# Side-chain swaps in a nanobody against a DUF4085 family protein

The target is a bacterial DUF4085 family protein, or possibly one domain of it: MINRIYQNKLGVTKFNKYFSYLKDIRDEIDPYIYEFFSDERKYQLRGEKTLHDSWIQDFKISRELKTVENTNSSIELRLLLADWENVLILNYYDAFFEKIPLEIFDEQHLQNDLLVHELQWDQQTKRYRHIICFDNDVDLVINFAAFKYSYINAKQI

The starting nanobody, numbered sequentially along its chain, is: QVQLVESVGGLVQPGDSLRLSCAASGPDFDEYSFAWFRQVPGKEREFVSHIRASGRTKYADSVEGRFTISRDSAKRTVYLQMNTLAPEDTAAYYCAASEGYLRPPRPPSGYNSWGQGTLVTVSS

The predicted pose of the binder on its target:
């Protein structure tokens, strides 16, 4: 699960090992992915770019059949940010959920706050993991090969 | 690390309002989430409300619509505005704090700083 974002003995959450890890793999991963995940603003307790305290607004799985035994999927995850004005759209390509707790389908659990999130790189498979921890022990784990994101204003239709 | 001191509570009548405050001393007020809990003697401490470091709030079903939690960084103080009080709101009220990234999935776990408590009595 997450292992580089950690709590010290005083219960304070620390990011130094995680950001150091991202620097160590920088030359091995997609620069666009590095740019998103190494941006400290994506982790701050406050700010217009942070994923912290966002709620899952919705998500969508889309599949394309390549063969009977092999399908490619994409995942779109929409996060309503803590400012209540903006939505962060995360698009994961060639992707699947390694872990998706049933609680996220319960309307009451859609109000779980995102706490922390972590990127992991698997050098052997050339795949990424995005581990997303919500309160109440609700965690998502998304395995993917490519990634895009955008911010939109939730109040503009 | 963070020290919390609640205001004096009170004796009020049903339908009255009361505002509790919680003064937080120590560094990094803006890095903490704060909560109010209450406890009736002989019962477990129950969650009332929290306010995250982000400003996002949550309320127990029993108080939603009647109580409002807020925070003031300049005064380093957390408030609980309690409106339309009823006898079942009679309890000792506690202010609590936790580091902003910590999970509070089962109150009171995840809160590592607590005030002394203050009694609110709503006459029956």

All structures and binding changes described here come from computation, and none has been observed experimentally.

## Round 1: Pro104Arg

Problem: Pro104, in the binder's CDR3 loop, only grazes the target's Asp135 and Asn136. What does arginine do here?

Solution: The variant is predicted to bind more tightly and becomes the parent, the design that later swaps build on. Arg104 forms a salt bridge with the target's Asp137, probably because its long, positive side chain reaches an acid that proline cannot.

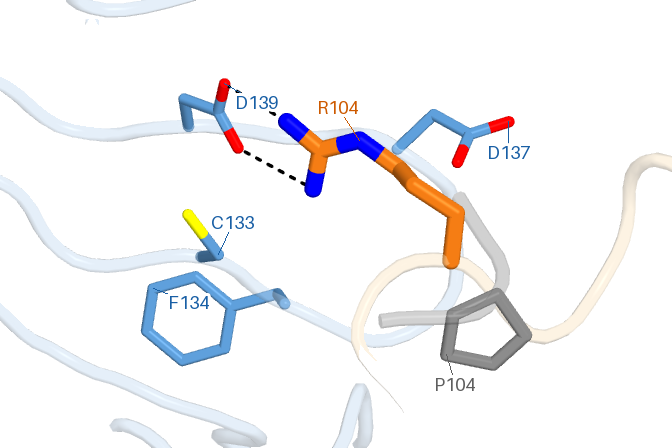
Pro104Arg, with the old side chain in gray, the new one in orange, and target residues including Asp137 and Asp139 in blue. The close-ups each come from a single predicted structure, whose polar contacts are dashed; the description keeps to bonds found in a majority of the models.

## Round 2: Pro105Arg and Pro107Glu

Problem: In CDR3, Pro105 rests against the target's Asp135, while Pro107 has no lasting contact. How does replacing both affect binding?

Solution: Computed binding goes up, and both swaps join the parent. Arg105 forms salt bridges with the target's Asp53, Asp113 and Asp135, and its backbone hydrogen-bonds to Asp135. The binder's Arg104 adds a backbone bond to that same residue, while Glu107 stays unengaged. Charge pairing is a plausible cause, but neither swap is tested alone.

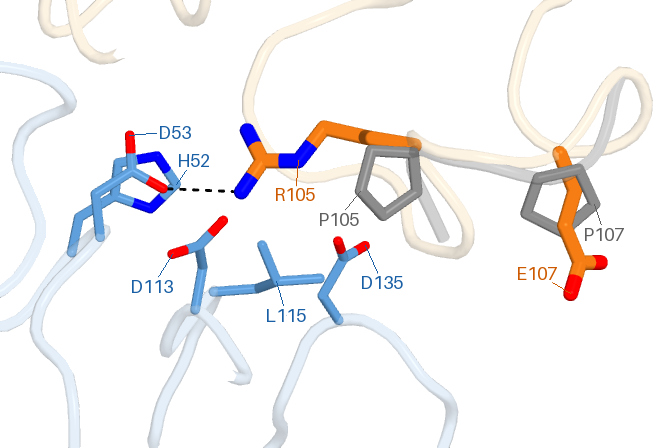
Pro105Arg and Pro107Glu, shown with the target's Asp53, Asp113 and Asp135.

## Round 3: Arg103Phe and Arg106Thr

Problem: Arg103 in CDR3 lies against the target's Leu115, hydrogen-bonds to the Phe134 backbone, and pairs with Asp137 and Asp139. The binder's Arg106 has no stable partner. What follows from making both neutral?

Solution: Predicted affinity is far lower, so the parent stays. The variant cannot be placed reliably on the target, leaving its contacts unknown. Losing Arg103's salt bridges is a likely factor, though the two swaps are not separated.

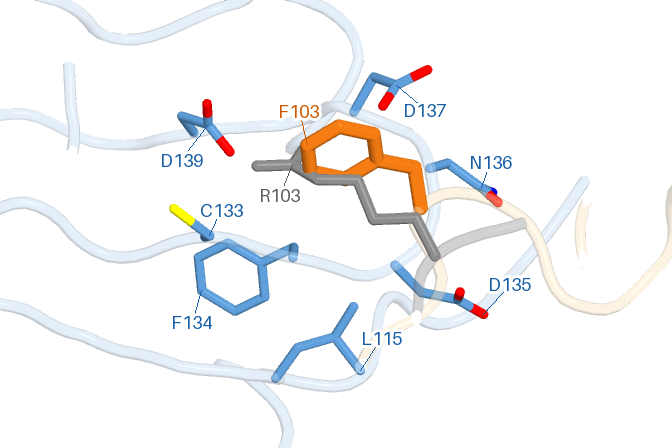
Arg103Phe, overlaid on the parent's pose, with the target's Leu115, Phe134, Asp137 and Asp139.

## Round 4: Ser54Met and Leu102Ile

Problem: Ser54 in CDR2 hydrogen-bonds to the target's Asp53, and Leu102 in CDR3 touches its Gln7. How do methionine and isoleucine compare?

Solution: This pair is predicted to bind more weakly and is dropped. Met54 lies against the target's Arg46, Ala82 and Asp83 without the bond to Asp53, and Ile102 merely brushes Leu115. The binder's Glu31 loses its hold on the target's Leu45 and Arg46. Methionine's bulk may displace neighboring loops, but either swap could be responsible.

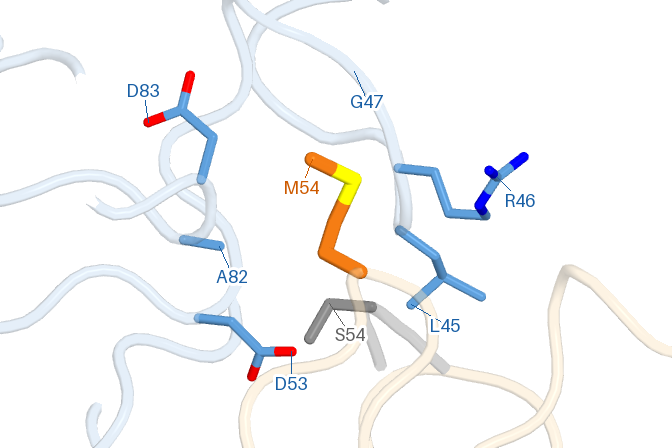
Ser54Met, with the target's Arg46, Asp53, Ala82 and Asp83.

## Round 5: Asn112Thr

Problem: Asn112 in CDR3 makes no persistent contact with the target. Does threonine change anything?

Solution: The swap is predicted to be harmless but offers no clear gain, and the parent is retained. Thr112 also stays out of contact, which probably explains the tolerance. Small gains and losses elsewhere appear to cancel.

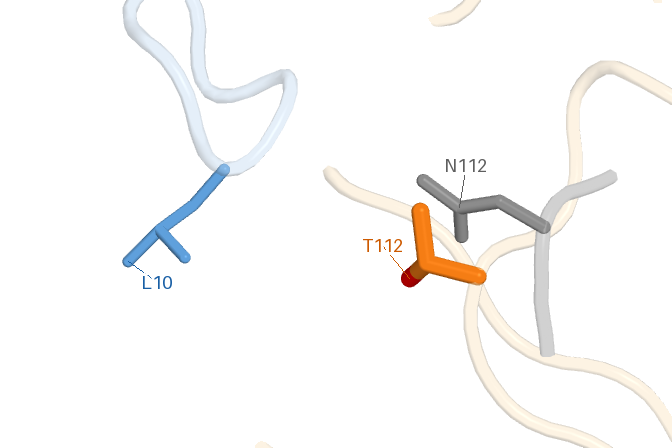
Asn112Thr, with the target's Leu10.

## Round 6: Glu99Gln and Arg104Gly

Problem: In CDR3, Glu99 touches the target's Val12 and hydrogen-bonds to Thr13. Arg104 pairs with the target's Asp137 and bonds to Asp135 through its backbone. What happens without these charges?

Solution: Computed binding stays about level, and neither swap is kept. Gln99 retains only the Val12 contact. Gly104 loses the salt bridge but keeps a backbone bond to Asp135. That salt bridge thus seems dispensable here, and part of the first round's gain may come from removing proline, although the paired swaps leave this uncertain.

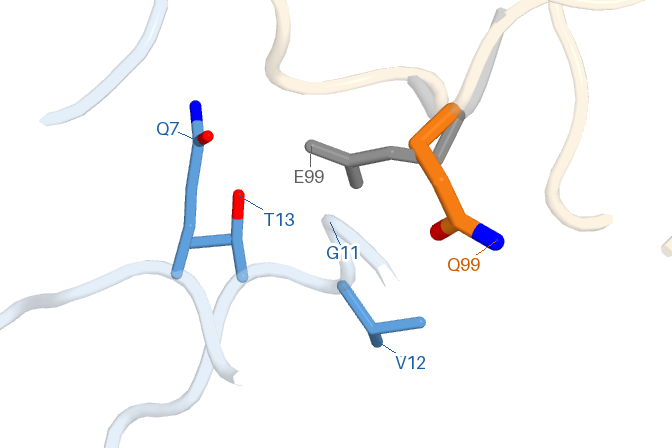
Glu99Gln, with the target's Gln7, Val12 and Thr13.

## Round 7: Arg52Ile and Ala53Arg

Problem: In CDR2, Arg52 forms salt bridges with the target's Asp53 and Asp113. The binder's Ala53 sits against the target's Leu45 and bonds to Arg46 through its backbone. What if the positive charge moves one position along?

Solution: The variant is predicted to bind much more weakly and is discarded. Ile52 touches both aspartates but cannot pair with them. Arg53 bonds to the target's His52 and Asp53, while the binder's Ser54 loses its bond to Asp53. A greasy group against acids and crowding at position 53 may both contribute.

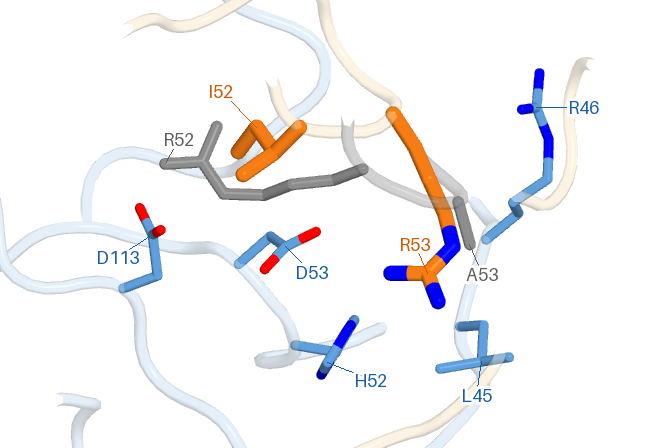
Arg52Ile and Ala53Arg, with the target's Leu45, His52, Asp53 and Asp113.

## Round 8: Arg103Trp

Problem: Arg103 in CDR3 engages the target's Leu115, Phe134, Asp137 and Asp139. How does a large aromatic ring fare as the only swap?

Solution: Predicted affinity is lower, and arginine stays. Trp103 turns to the target's Gln7, Thr13 and Val116, leaving the aspartates behind. Together with round 3, this suggests that aromatic packing does not replace the charge pairing here.

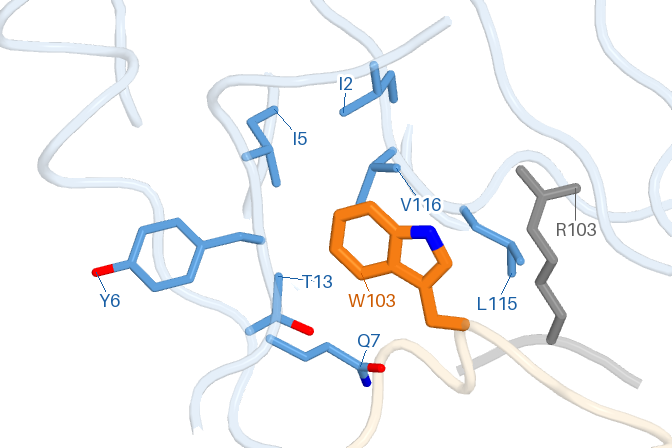
Arg103Trp, with the target's Gln7, Thr13, Leu115 and Val116.

## Round 9: Tyr101Asp

Problem: Tyr101 in CDR3 nestles among the target's Thr13, Phe15, Leu45, His52 and Val116, and hydrogen-bonds to the Tyr43 backbone. What does aspartate do in its place?

Solution: Computed binding goes down sharply, and the parent stands. No dependable bound arrangement emerges. A short, charged side chain probably leaves this largely nonpolar pocket unfilled, and its negative charge may suit the nearby acidic surface poorly.

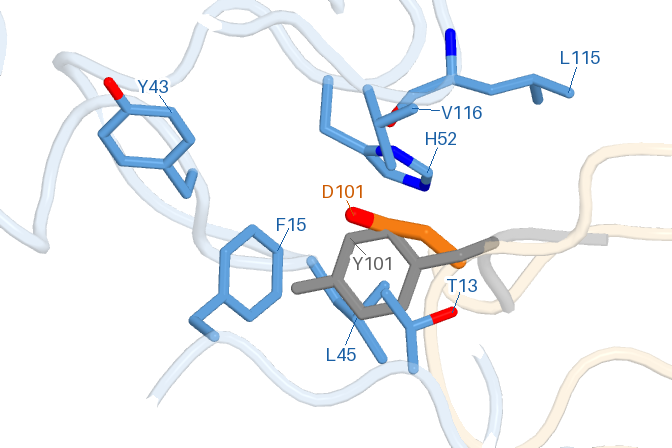
Tyr101Asp, with the target's Thr13, Phe15, Tyr43, Leu45, His52 and Val116.

## Round 10: Lys58His

Problem: Lys58 in CDR2 pairs with the target's Asp113 and hydrogen-bonds to the Gln111 backbone. What is the effect of a shorter, mostly neutral histidine?

Solution: This swap is predicted to be helpful and enters the parent. His58 hydrogen-bonds to Asp113. The binder's Glu99 gains bonds to the target's Gln7 and the Thr13 backbone, while a few contacts elsewhere fade. The contacts do not clearly explain the gain, though histidine may ease the crowding of positive charges around Asp113.

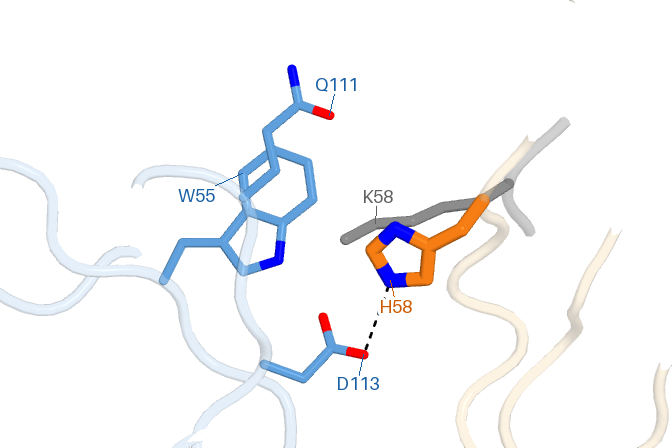
Lys58His, with the target's Trp55, Gln111 and Asp113.

## Round 11: Tyr101Asn

Problem: Tyr101 fills the pocket lined by the target's Phe15, Leu45 and Val116, and bonds to the Tyr43 backbone. How does a small, uncharged amide compare?

Solution: The variant is predicted to bind more weakly, so tyrosine remains. Asn101 touches the target's Thr13 and Val116 and hydrogen-bonds to His52, but misses Phe15, Leu45 and Tyr43. It is probably too short and polar for the pocket.

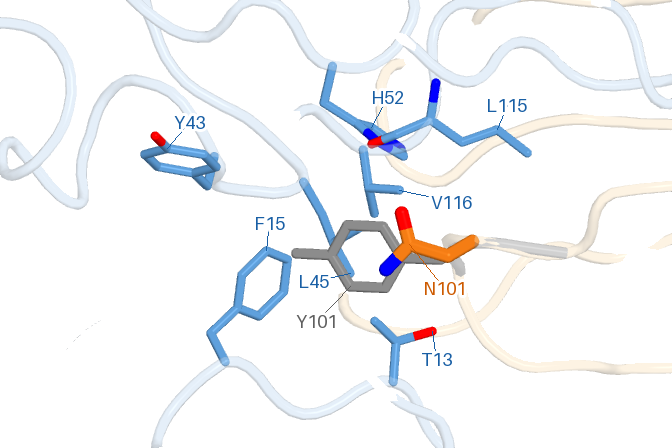
Tyr101Asn, with the target's Thr13, Phe15, Leu45, His52 and Val116.

## Round 12: Tyr101Arg

Problem: Tyr101 spans the same pocket, from the target's Val116 to the Tyr43 backbone. What about arginine, which has comparable reach?

Solution: The swap is predicted to be harmful and is not adopted. Arg101 keeps the Tyr43 bond and most pocket contacts but loses Val116, and the binder's Glu99 loosens its grip on the target's Thr13. Across all three replacements, the pocket seems to prefer a neutral aromatic ring to a strongly polar group of either length.

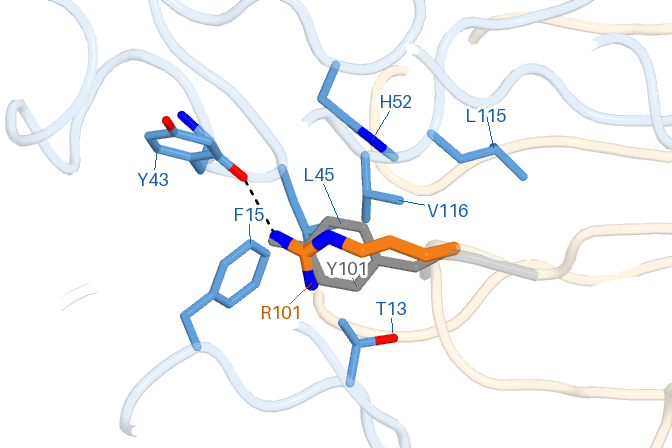
Tyr101Arg, with the target's Phe15, Tyr43, Leu45, His52 and Val116.

## Round 13: Gly100Gln

Problem: Gly100 in CDR3 only skims the target's Leu45 and His52. What does adding a side chain do?

Solution: Predicted affinity is much lower, and glycine is kept. Gln100 presses against both residues and hydrogen-bonds to the target's His52 and Asp53. However, the binder's Glu99 loses its packing against Val12 and Thr13, and its Glu31 leaves Leu45. The added bulk probably pushes its neighbors out of place, or the loop may need glycine's flexibility.

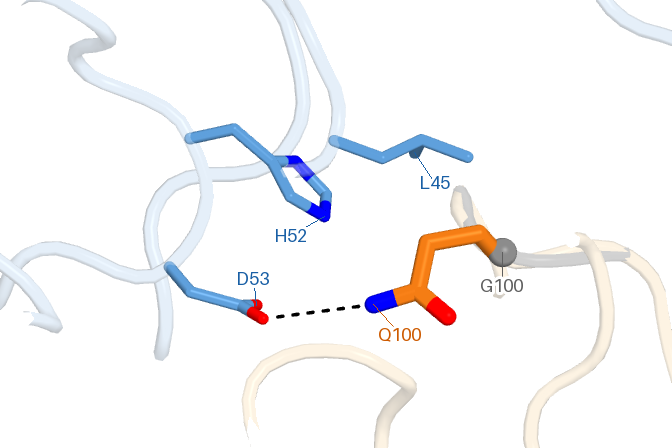
Gly100Gln, with the target's Leu45, His52 and Asp53.

## Round 14: Arg106Glu

Problem: Arg106 in CDR3 has no regular partner on the target. Does reversing its charge matter?

Solution: Computed binding is essentially unchanged, and the parent carries on. Glu106 finds no partner either, so the position probably faces solvent. This also points toward position 103 as the main source of the loss in round 3.

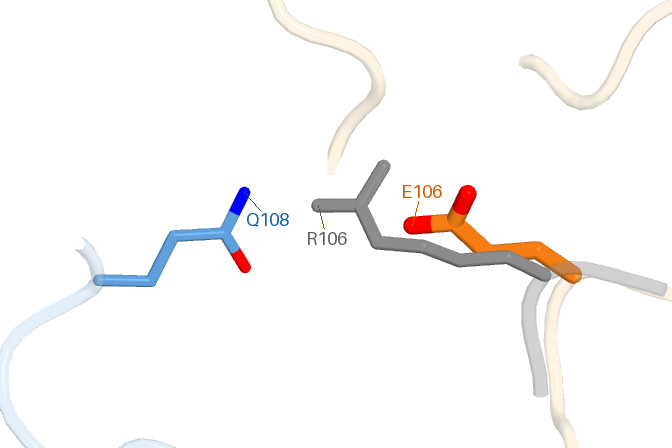
Arg106Glu, with the target's Gln108.

## Round 15: Arg56Trp and Leu102Ala

Problem: Arg56 in CDR2 lies against the target's Trp55 and Trp84, bonds to the Asp53 backbone, and pairs with Asp113. Leu102 in CDR3 now only brushes the target's Leu115 and Asp135. How do tryptophan and alanine fare?

Solution: The pair is predicted to bind far more weakly and is set aside. Trp56 contacts the target's Ala82 and Trp84 but loses Trp55, Asp53 and Asp113, and the binder's His58 also releases Asp113. Ala102 makes the same faint contacts as leucine. Losing arginine's salt bridge and its attraction to aromatic rings is a plausible cause, but the swaps are not tested separately.

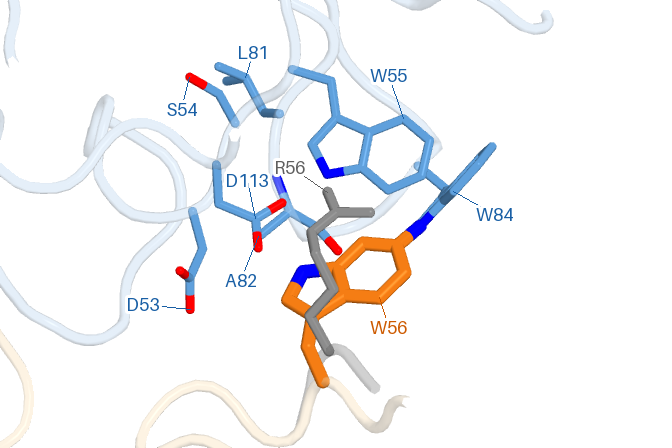
Arg56Trp, with the target's Asp53, Trp55, Ala82, Trp84 and Asp113.

## The resulting design

The best design is the parent from round 10, carrying Lys58His, Pro104Arg, Pro105Arg and Pro107Glu. It is predicted to bind much more tightly than the starting nanobody, with moderate confidence in the modelled interface.

Its sequence is: QVQLVESVGGLVQPGDSLRLSCAASGPDFDEYSFAWFRQVPGKEREFVSHIRASGRTHYADSVEGRFTISRDSAKRTVYLQMNTLAPEDTAAYYCAASEGYLRRRREPSGYNSWGQGTLVTVSS

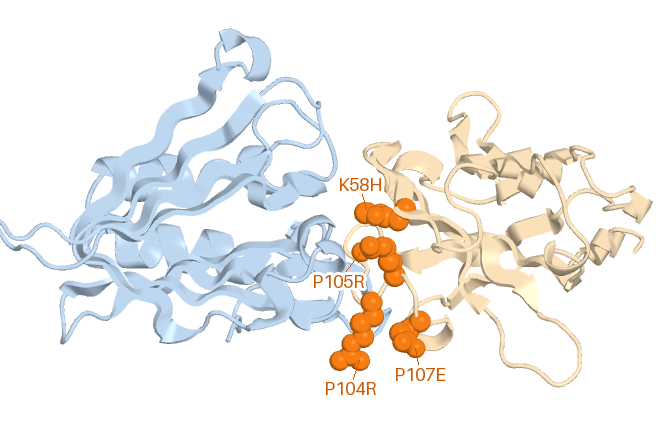
The whole final complex, with the target in pale blue, the binder in pale orange, and side chains that differ from the start as orange spheres.

## What this target wants from a binder

The predictions favor positive side chains directed at the target's aspartates. The binder's Arg103, facing Asp137 and Asp139, has the clearest support. Arg52 and Arg56, facing Asp53 and Asp113, and Arg105, facing Asp135, also appear valuable, though their evidence comes from paired swaps. Charge is not favored everywhere: histidine outperforms lysine at binder position 58, and position 104 seems able to do without arginine.

The predictions also favor tyrosine at binder position 101, filling the target's Phe15, Leu45 and Val116 pocket, with glycine beside it at 100. Small residues appear preferable at binder positions 53 and 54, while 106 and 112 tolerate the swaps tried.

They argue against strongly polar replacements for Tyr101, hydrophobic replacements for the arginines at 52, 56 and 103, and added bulk that gains local contacts at its neighbors' expense.